Target, a winged helix DNA-binding protein from Bacillales: MDSNSQRSQTKAVLTSFREMHKLFRKWGLEVISKSDLTMPQFWILQVIQAGVTMPQKTLVEHLQFSKSTLSTSIEGLVSAGLIERSIPENNRREVQLKLTAKGEQQVQQIFEDPSGLFQRMNRALKKLSPEKIESLLSIQEELYELLLEE

Starting design, a minibinder of 91 residues: SEVRRLERRIRRIIRRGLRHPEEYDEVMRELAEALEEFSRASPRRAYKLRILEGGYTLEVRKRKGGRTFSYEVRSEDPEWLLRYILNYPLQ

A model of the two together, with the target as the first chain:
């Protein structure tokens, strides 16, 4: 394989990932546009799912948003009644976050939206053989491991 | 490096659980052990996964400026916890 063939193959792979990312972003924005959520609020709700209680500060480490963006976004979610704050009985002095019943319903509606990423991906994957799906997962995992060594 | 090798092992354990939900009990036990081993090798962060009757807690301990800080994440859902750790920078 010469350097031009390797370069072309590299560009093709990177282009393929960019195409998929744009599609996922488009579908995410479509779901968000039907709601009063901002993009950071959407991702916060995806992290704090039902049955989860977690410190507010861990979102900074998990979501790659600035502390100020997360703080503002969390305040908006509290005001909208989608999450609640609590202080643990053991007096850790750290605010804990969890979904309200309304918040759980919002998260479920996002997953169930026929125009959203999950349902579109689910319908597309049903048209692929189980063998192709397994191969896709295996290739992505191997590539991820190779890239992590860089 | 030893830390990177252990991190890769942790990711493989998690991915197996996400592919095979019927194995969650075994996966969570293996994950707890792997996180403990990672914690012994890692200079900056330690993790302790506790398996409880009603769910799971993940204690995260960090060293900063000679001090140790810790916090907990609690989940009743093993799938959530696996995805959370998979997307979390362990170092």
């Amino acid at each position: 394989m010469d350097s031009n063939s390797q370069r072309s193959q590299t560009k093709a792979v990177l282009t393929s990932f960019r195409e998929m990312h744009k599609l996922f972003r488009k579908w995410g924005l479509e779901v968000i546009s039907k709601s009063d959520l901002t993009m950071p609020q959407f991702w916060i709700l995806q992290v704090i799912q039902a049955g989860v209680t977690m410190p507010q500060k861990t979102l900074v480490e998990h979501l790659q948003f600035s502390k100020s963006t997360l703080s503002t976004s969390i305040e908006g979610l509290v005001s909208a009644g989608l999450i609640e704050r609590s202080i643990p009985e053991n007096n850790r002095r750290e605010v804990q976050l969890k979904l309200t019943a309304k918040g759980e319903q919002q998260v479920q509606q996002i997953f169930e939206d026929p125009s959203g990423l999950f349902q579109r991906m689910n319908r597309a994957l049903k048209k692929l053989s189980p063998e192709k799906i397994e191969s896709l997962l295996s290739i992505q995992e191997e590539l991820y491991e190779l890239l992590l060594e860089e | 490096s030893e830390v990177r090798r252990l991190e890769r092992r942790i990711r493989r354990i998690i991915r197996r659980g996400l592919r095979h939900p019927e194995e969650y009990d075994e996966v969570m036990r293996e994950l707890a052990e792997a996180l403990e081993e990672f914690s012994r090798a890692s200079p900056r962060r330690a993790y302790k996964l506790r398996i409880l009757e009603g769910g799971y807690t993940l204690e995260v301990r960090k060293r900063k400026g000679g001090r140790t800080f810790s916090y907990e994440v609690r989940s009743e859902d093993p799938e959530w916890l696996l995805r959370y750790i998979l997307n979390y920078p362990l170092q």

The site had two main parts. One was an acidic helix of the target, where E134, E141, E145 and E149 formed salt bridges with R8, R11, R15 and R19 on the binder's first helix. The other ran from target V47 to H62. There the binder's third strand and the following loop made backbone hydrogen bonds to target T53 and G51, while binder Y71, V73, W80, Y84 and Y88 covered the surface around target V52, M54, T58 and H62.

All structures and outcomes described here were computed, and binding was never measured. Each variant was compared with the reference, the best design up to that point, and its replacements were kept only if it improved on that design.

The first variant, with E76->Q and Y84->N, was a much poorer predicted binder than the starting design. Binder E76, in the loop after the third strand, had rested against target G51, and Y84, on the third helix, had covered target M54 and H62. The variant could not be placed reliably on the target. A small polar asparagine probably could not stand in for the ring, although either replacement might have been responsible.

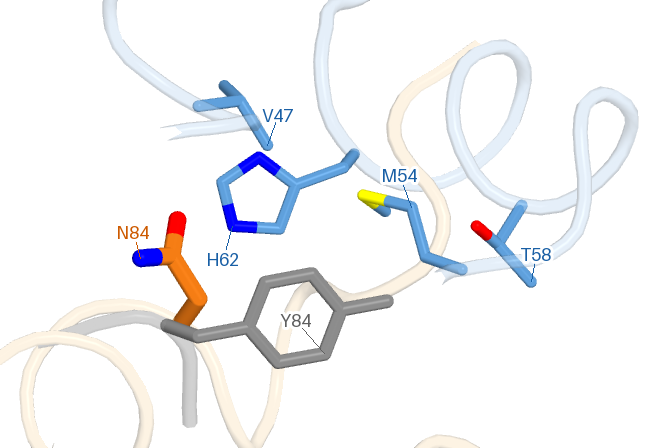
Y84->N laid onto the reference pose near target V47, M54, T58 and H62, with the old side chain gray, the new one orange and target residues blue. Only one of the repeated predictions is pictured each time, with dashes for its possible hydrogen bonds; the discussion ignores those that don't recur across predictions.

Together, R15->H, R45->S and Y71->F were predicted to be harmful. On the first helix, H15 still touched target E141 but lacked arginine's salt bridge to E145. On the strands, S45 gave up a salt bridge to target E61, and F71, having no hydroxyl, lost a hydrogen bond to the same residue. Its ring stayed on target P55 and T58 but left K57. The loss of several polar links plausibly explained the decline.

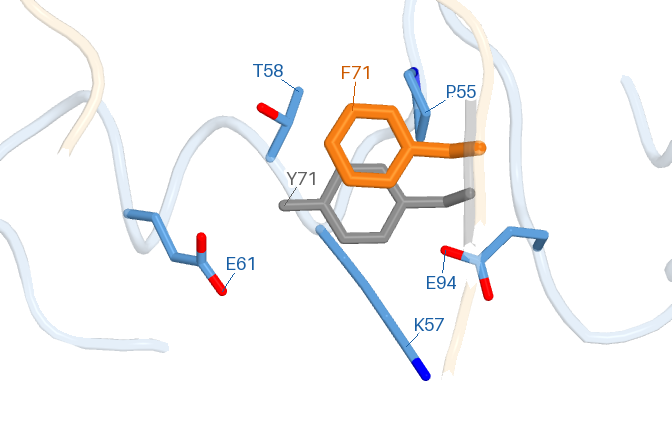
Y71->F with target P55, K57, T58, E61 and E94.

E7->A, R50->E and S75->A gave a better predicted binder, which became the reference. Binder positions 7, on the first helix, and 50, on the first strand, had no lasting contact with the target before or after. Position 75, on the third strand, only grazed target G51 and V52 with either side chain. Elsewhere, binder R4 and R11 lost contacts with target L148 and Y144, respectively, so the contacts did not explain the gain.

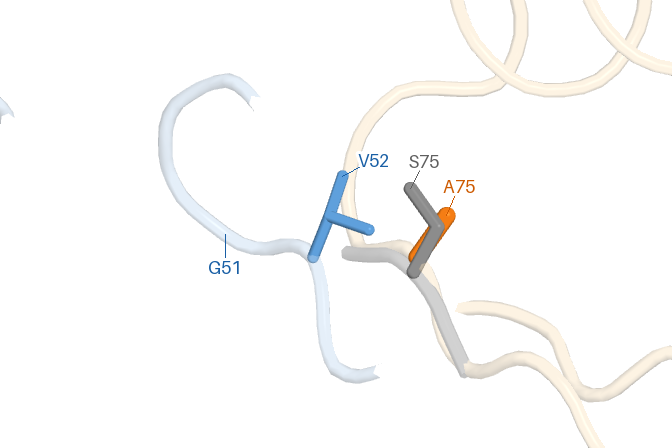
S75->A beside target G51 and V52.

The pair T68->I and R74->K, both on the third strand, was predicted to be harmless but brought no gain. Position 68 stayed off the target, and K74 kept the hydrogen bond to target T53. That bond joined two backbones, which probably let one long basic side chain substitute for another.

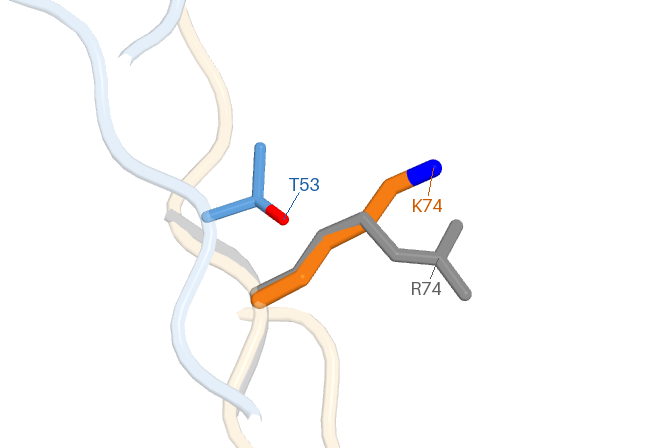
R74->K opposite target T53.

Combining R15->H with Y84->T made a far poorer predicted binder, with no dependable position on the target. Binder R15 had formed a salt bridge with target E145, and Y84 had lain over target M54 and H62. Since an earlier variant had still docked with H15, suspicion fell more on T84, too short to span the surface that tyrosine covered.

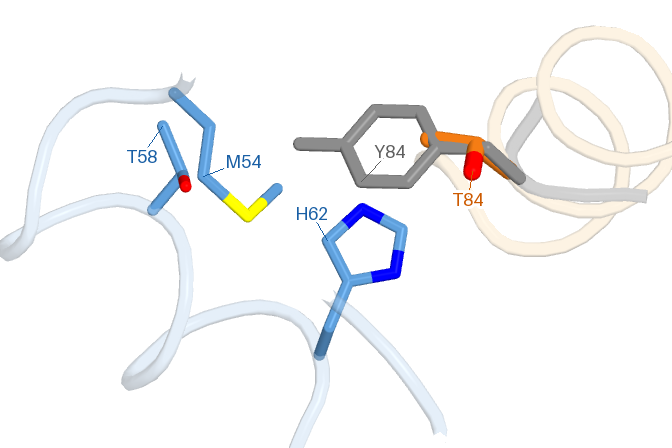
Y84->T superposed on the reference pose, with target M54, T58 and H62.

R19->D, F69->L and W80->M were predicted to be very harmful as a set. D19 lost arginine's salt bridges to target E134 and E141 and its hydrogen bond to S138. On the third helix, W80 had hydrogen-bonded to the backbone of target V47 and covered V47, Q49, V52 and M54, whereas M80 lay against A50 and G51. Position 69, on the third strand, made no stable contact either way. The binder shifted and its arginines changed partners, perhaps because both parts of the interface had been disturbed.

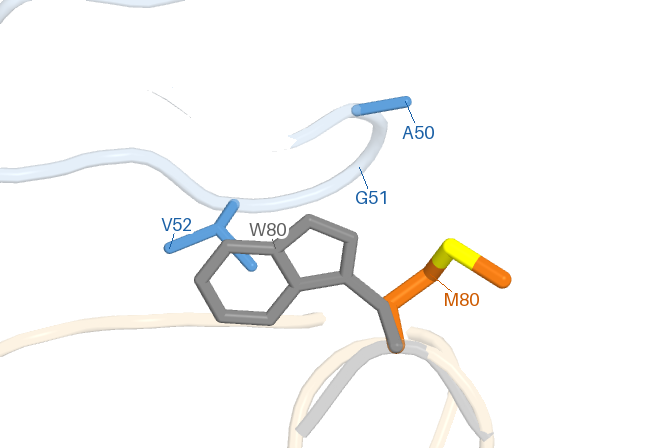
W80->M near target A50, G51 and V52, with the reference binder laid onto the new pose.

With R19->G and Y71->F, the design was a much poorer predicted binder and had no trustworthy pose. Glycine removed the side chain that reached target E134 and E141, and it also tends to loosen helices. Phenylalanine removed the hydroxyl that bonded to target E61. F71 had allowed docking before, which suggested that position 19 mattered more here.

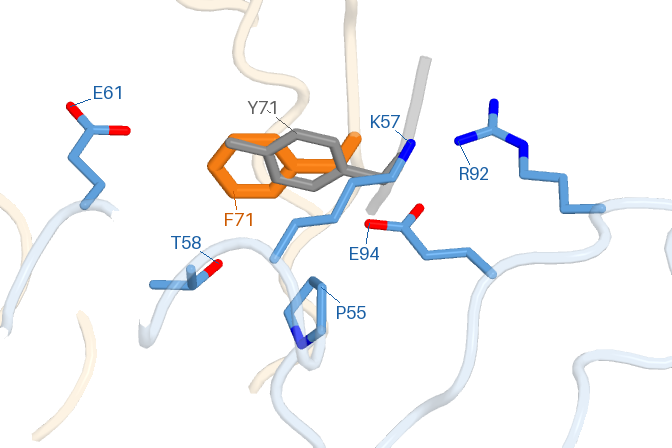
Y71->F among target P55, K57, T58, E61, R92 and E94.

R45->A with E72->Y left predicted binding about the same, and the reference stood. Alanine on the first strand gave up the salt bridge to target E61, which therefore appeared dispensable, as exposed salt bridges often are. On the third strand, tyrosine merely brushed target T53, M54, P55 and Q96, as glutamate had.

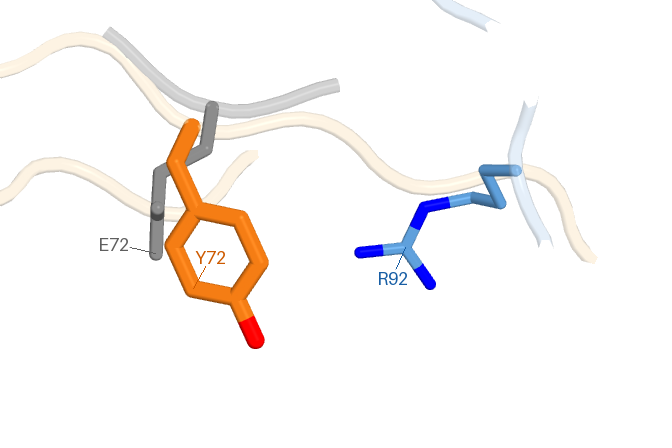
E72->Y shown with target R92.

The variant carrying R19->E, F69->Y and V73->I was a far poorer predicted binder. On the third strand, I73 lay against target M54 just as valine had, and position 69 still had no firm contact. E19, however, lost the links to target E134, S138 and E141, and binder R45 let go of target E61. The likeliest cause was the charge reversal, which set a carboxylate opposite an acidic surface.

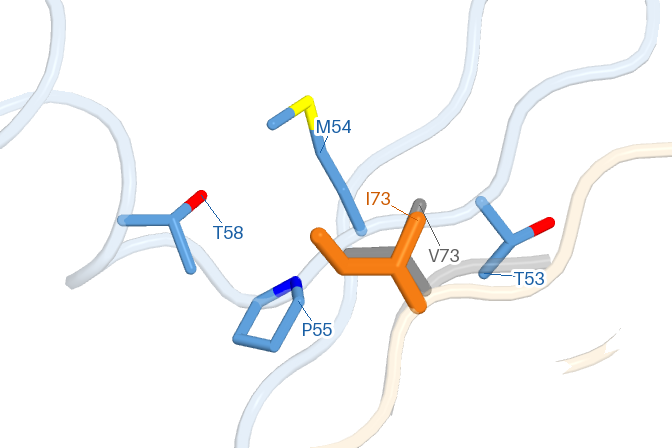
V73->I with target T53, M54, P55 and T58.

R19->N and Y71->R were jointly predicted to be very harmful, and no reliable complex emerged. Neutral asparagine could not form salt bridges with target E134 and E141, so lost attraction may have mattered even without repulsion. At position 71, a flexible cation replaced a ring that had rested on target P55, K57 and T58, and it may have sat poorly beside that lysine.

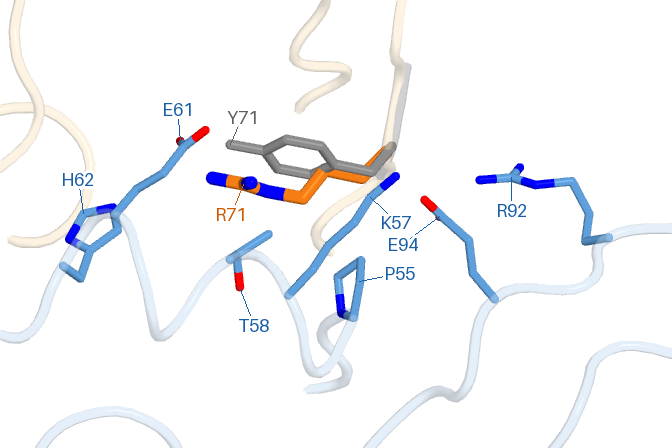
Y71->R laid onto the reference pose, with target residues including P55, K57, T58, E61 and H62.

A variant with R11->L, R19->E and E72->Q was likewise a much poorer predicted binder, and its placement was uncertain. Binder R11 had paired with target E145, and R19 with target E134 and E141. Position 72 was peripheral and had accepted tyrosine, so the reduced positive charge on the first helix was the more plausible explanation.

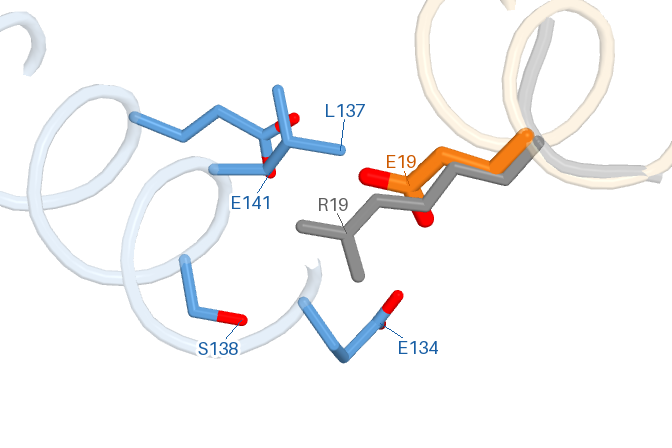
R19->E superposed on the reference pose, facing target E134, L137, S138 and E141.

For R11->H with E76->T, the predicted effect was strongly harmful. Histidine, shorter than arginine and mostly uncharged, lost the salt bridge to target E145. T76 retained the backbone hydrogen bond to target G51 but no longer nestled against that residue. Either loss could have mattered, and a new contact between binder R15 and target Y144 did not compensate.

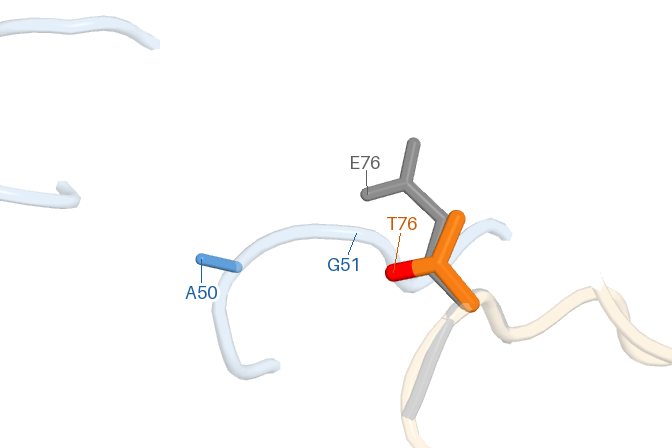
E76->T beside target A50 and G51.

R74->A and E76->D produced a far poorer predicted binder that could not be docked with confidence. Both original residues had made backbone hydrogen bonds, to target T53 and G51, which the new ones could in principle also make. Side chains nevertheless influence backbone shape: alanine may have weakened the strand, or the shorter aspartate may have altered the loop.

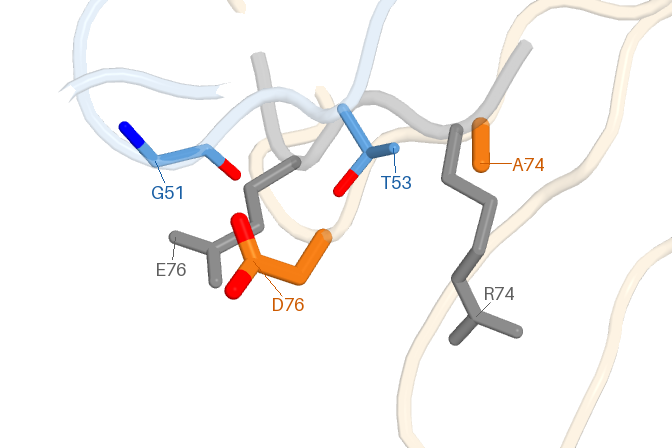
R74->A and E76->D with target G51 and T53.

T57->S and N87->L were predicted to be helpful together, and both passed into the new reference. Binder position 57, on the second strand, did not engage the target with either residue. On the third helix, N87 had skimmed target H62, while L87 made no persistent contact. Binder R45 and Y88 also lost their polar links to target E61. The benefit may have arisen within the binder's own fold, since the contacts offered no reason for it.

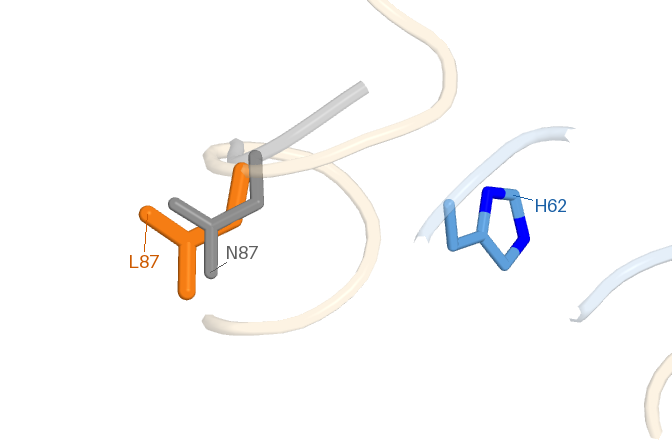
N87->L near target H62.

Adding Y47->I and P89->V gave a better predicted binder again, and this became the reference. Neither binder position, on the first strand and third helix respectively, held a steady contact before or after, and binder Y71 lost its contact with target P55. Isoleucine suits strands, and removing a proline can regularize a helix, but these remained conjectures that the contacts could not confirm.

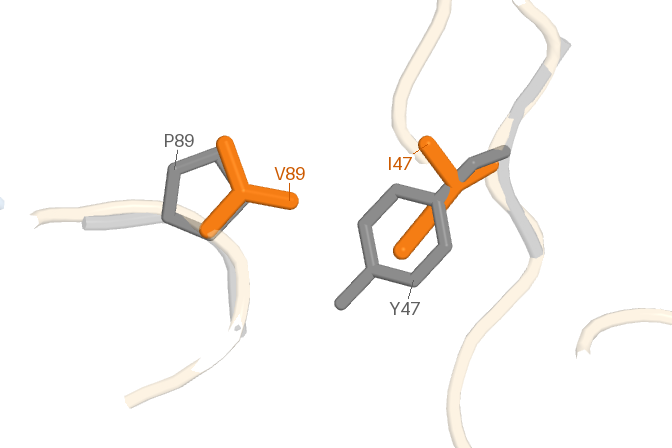
Y47->I and P89->V, with no target residue near enough to be drawn.

R19->A, A75->V and Y88->I were predicted to be severely harmful in combination, leaving no credible pose. In this reference, R19 had paired with target E134 and E141 and leaned on L137, all beyond the reach of alanine. Y88, on the third helix, had covered target V47 and H62, and valine added bulk where A75 had lightly touched target G51 and V52. The result matched the other replacements of R19, though all three changes could have contributed.

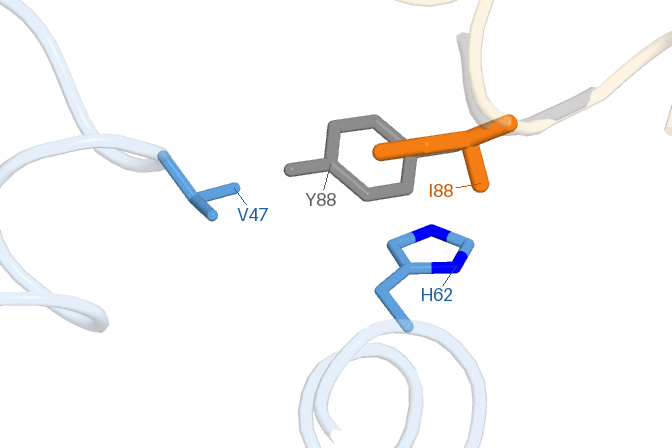
Y88->I laid onto the reference pose, with target V47 and H62.

The variant with R74->T and Y84->A was a much poorer predicted binder, also without a reliable placement. R74 had shared a backbone hydrogen bond with target T53, while Y84 had covered target M54 and H62 and hydrogen-bonded to the histidine. Threonine generally fits strands well, so the missing ring seemed the likelier cause.

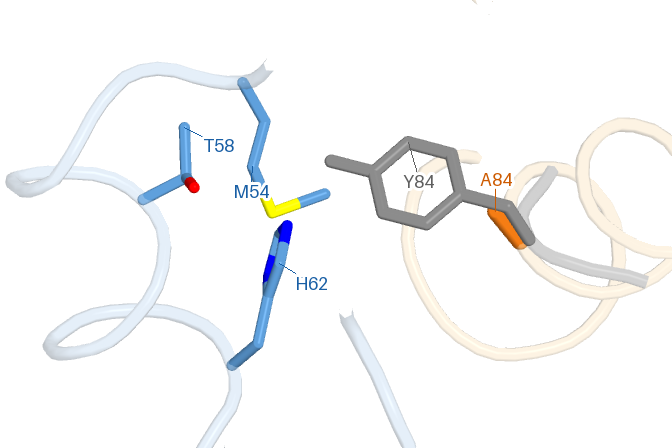
Y84->A superposed on the reference pose, with target M54, T58 and H62.

The best design overall carried E7->A, Y47->I, R50->E, T57->S, S75->A, N87->L and P89->V, and it was a far better predicted binder than the start.

Its sequence was: SEVRRLARRIRRIIRRGLRHPEEYDEVMRELAEALEEFSRASPRRAIKLEILEGGYSLEVRKRKGGRTFSYEVRAEDPEWLLRYILLYVLQ

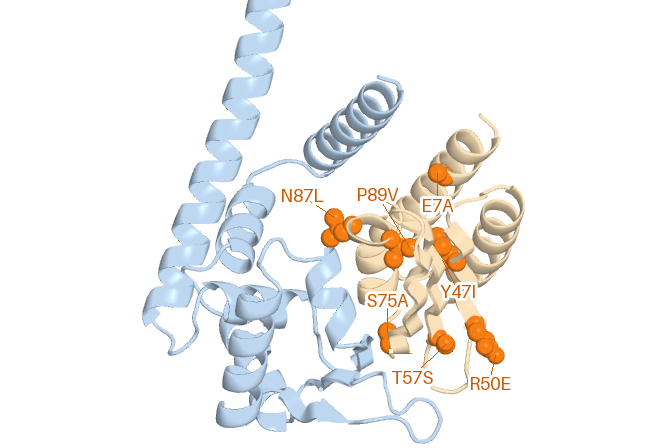
The whole final complex, with the target pale blue, the binder pale orange and side chains that differ from the start as orange spheres.

The predictions favored a binder that met the target's acidic helix with long, positive side chains: R8, R11, R15 and R19, opposite target E134, E141, E145 and E149. Every variant that made position 19 acidic or neutral fared far worse, and those that replaced R11 or R15 also declined. Because replacements always came in groups, the importance of any single position remained an inference.

At the other part of the site, the predictions favored backbone pairing from binder positions 74 and 76 to target T53 and G51, with arginine or lysine at 74 and glutamate at 76. Around that pairing they favored a hydrophobic V73 on target M54 and large aromatic side chains: Y71 on target T58, W80 on Q49, V52 and M54, Y84 on M54 and H62, and Y88 on V47 and H62. The changes to avoid were removing the helix's positive charges, replacing E76 and giving up those rings, especially for a small residue at 84. Binder positions 45, 68 and 72 appeared tolerant, and the predicted gains all came from replacements at or beyond the edge of the interface, with its central residues left in place.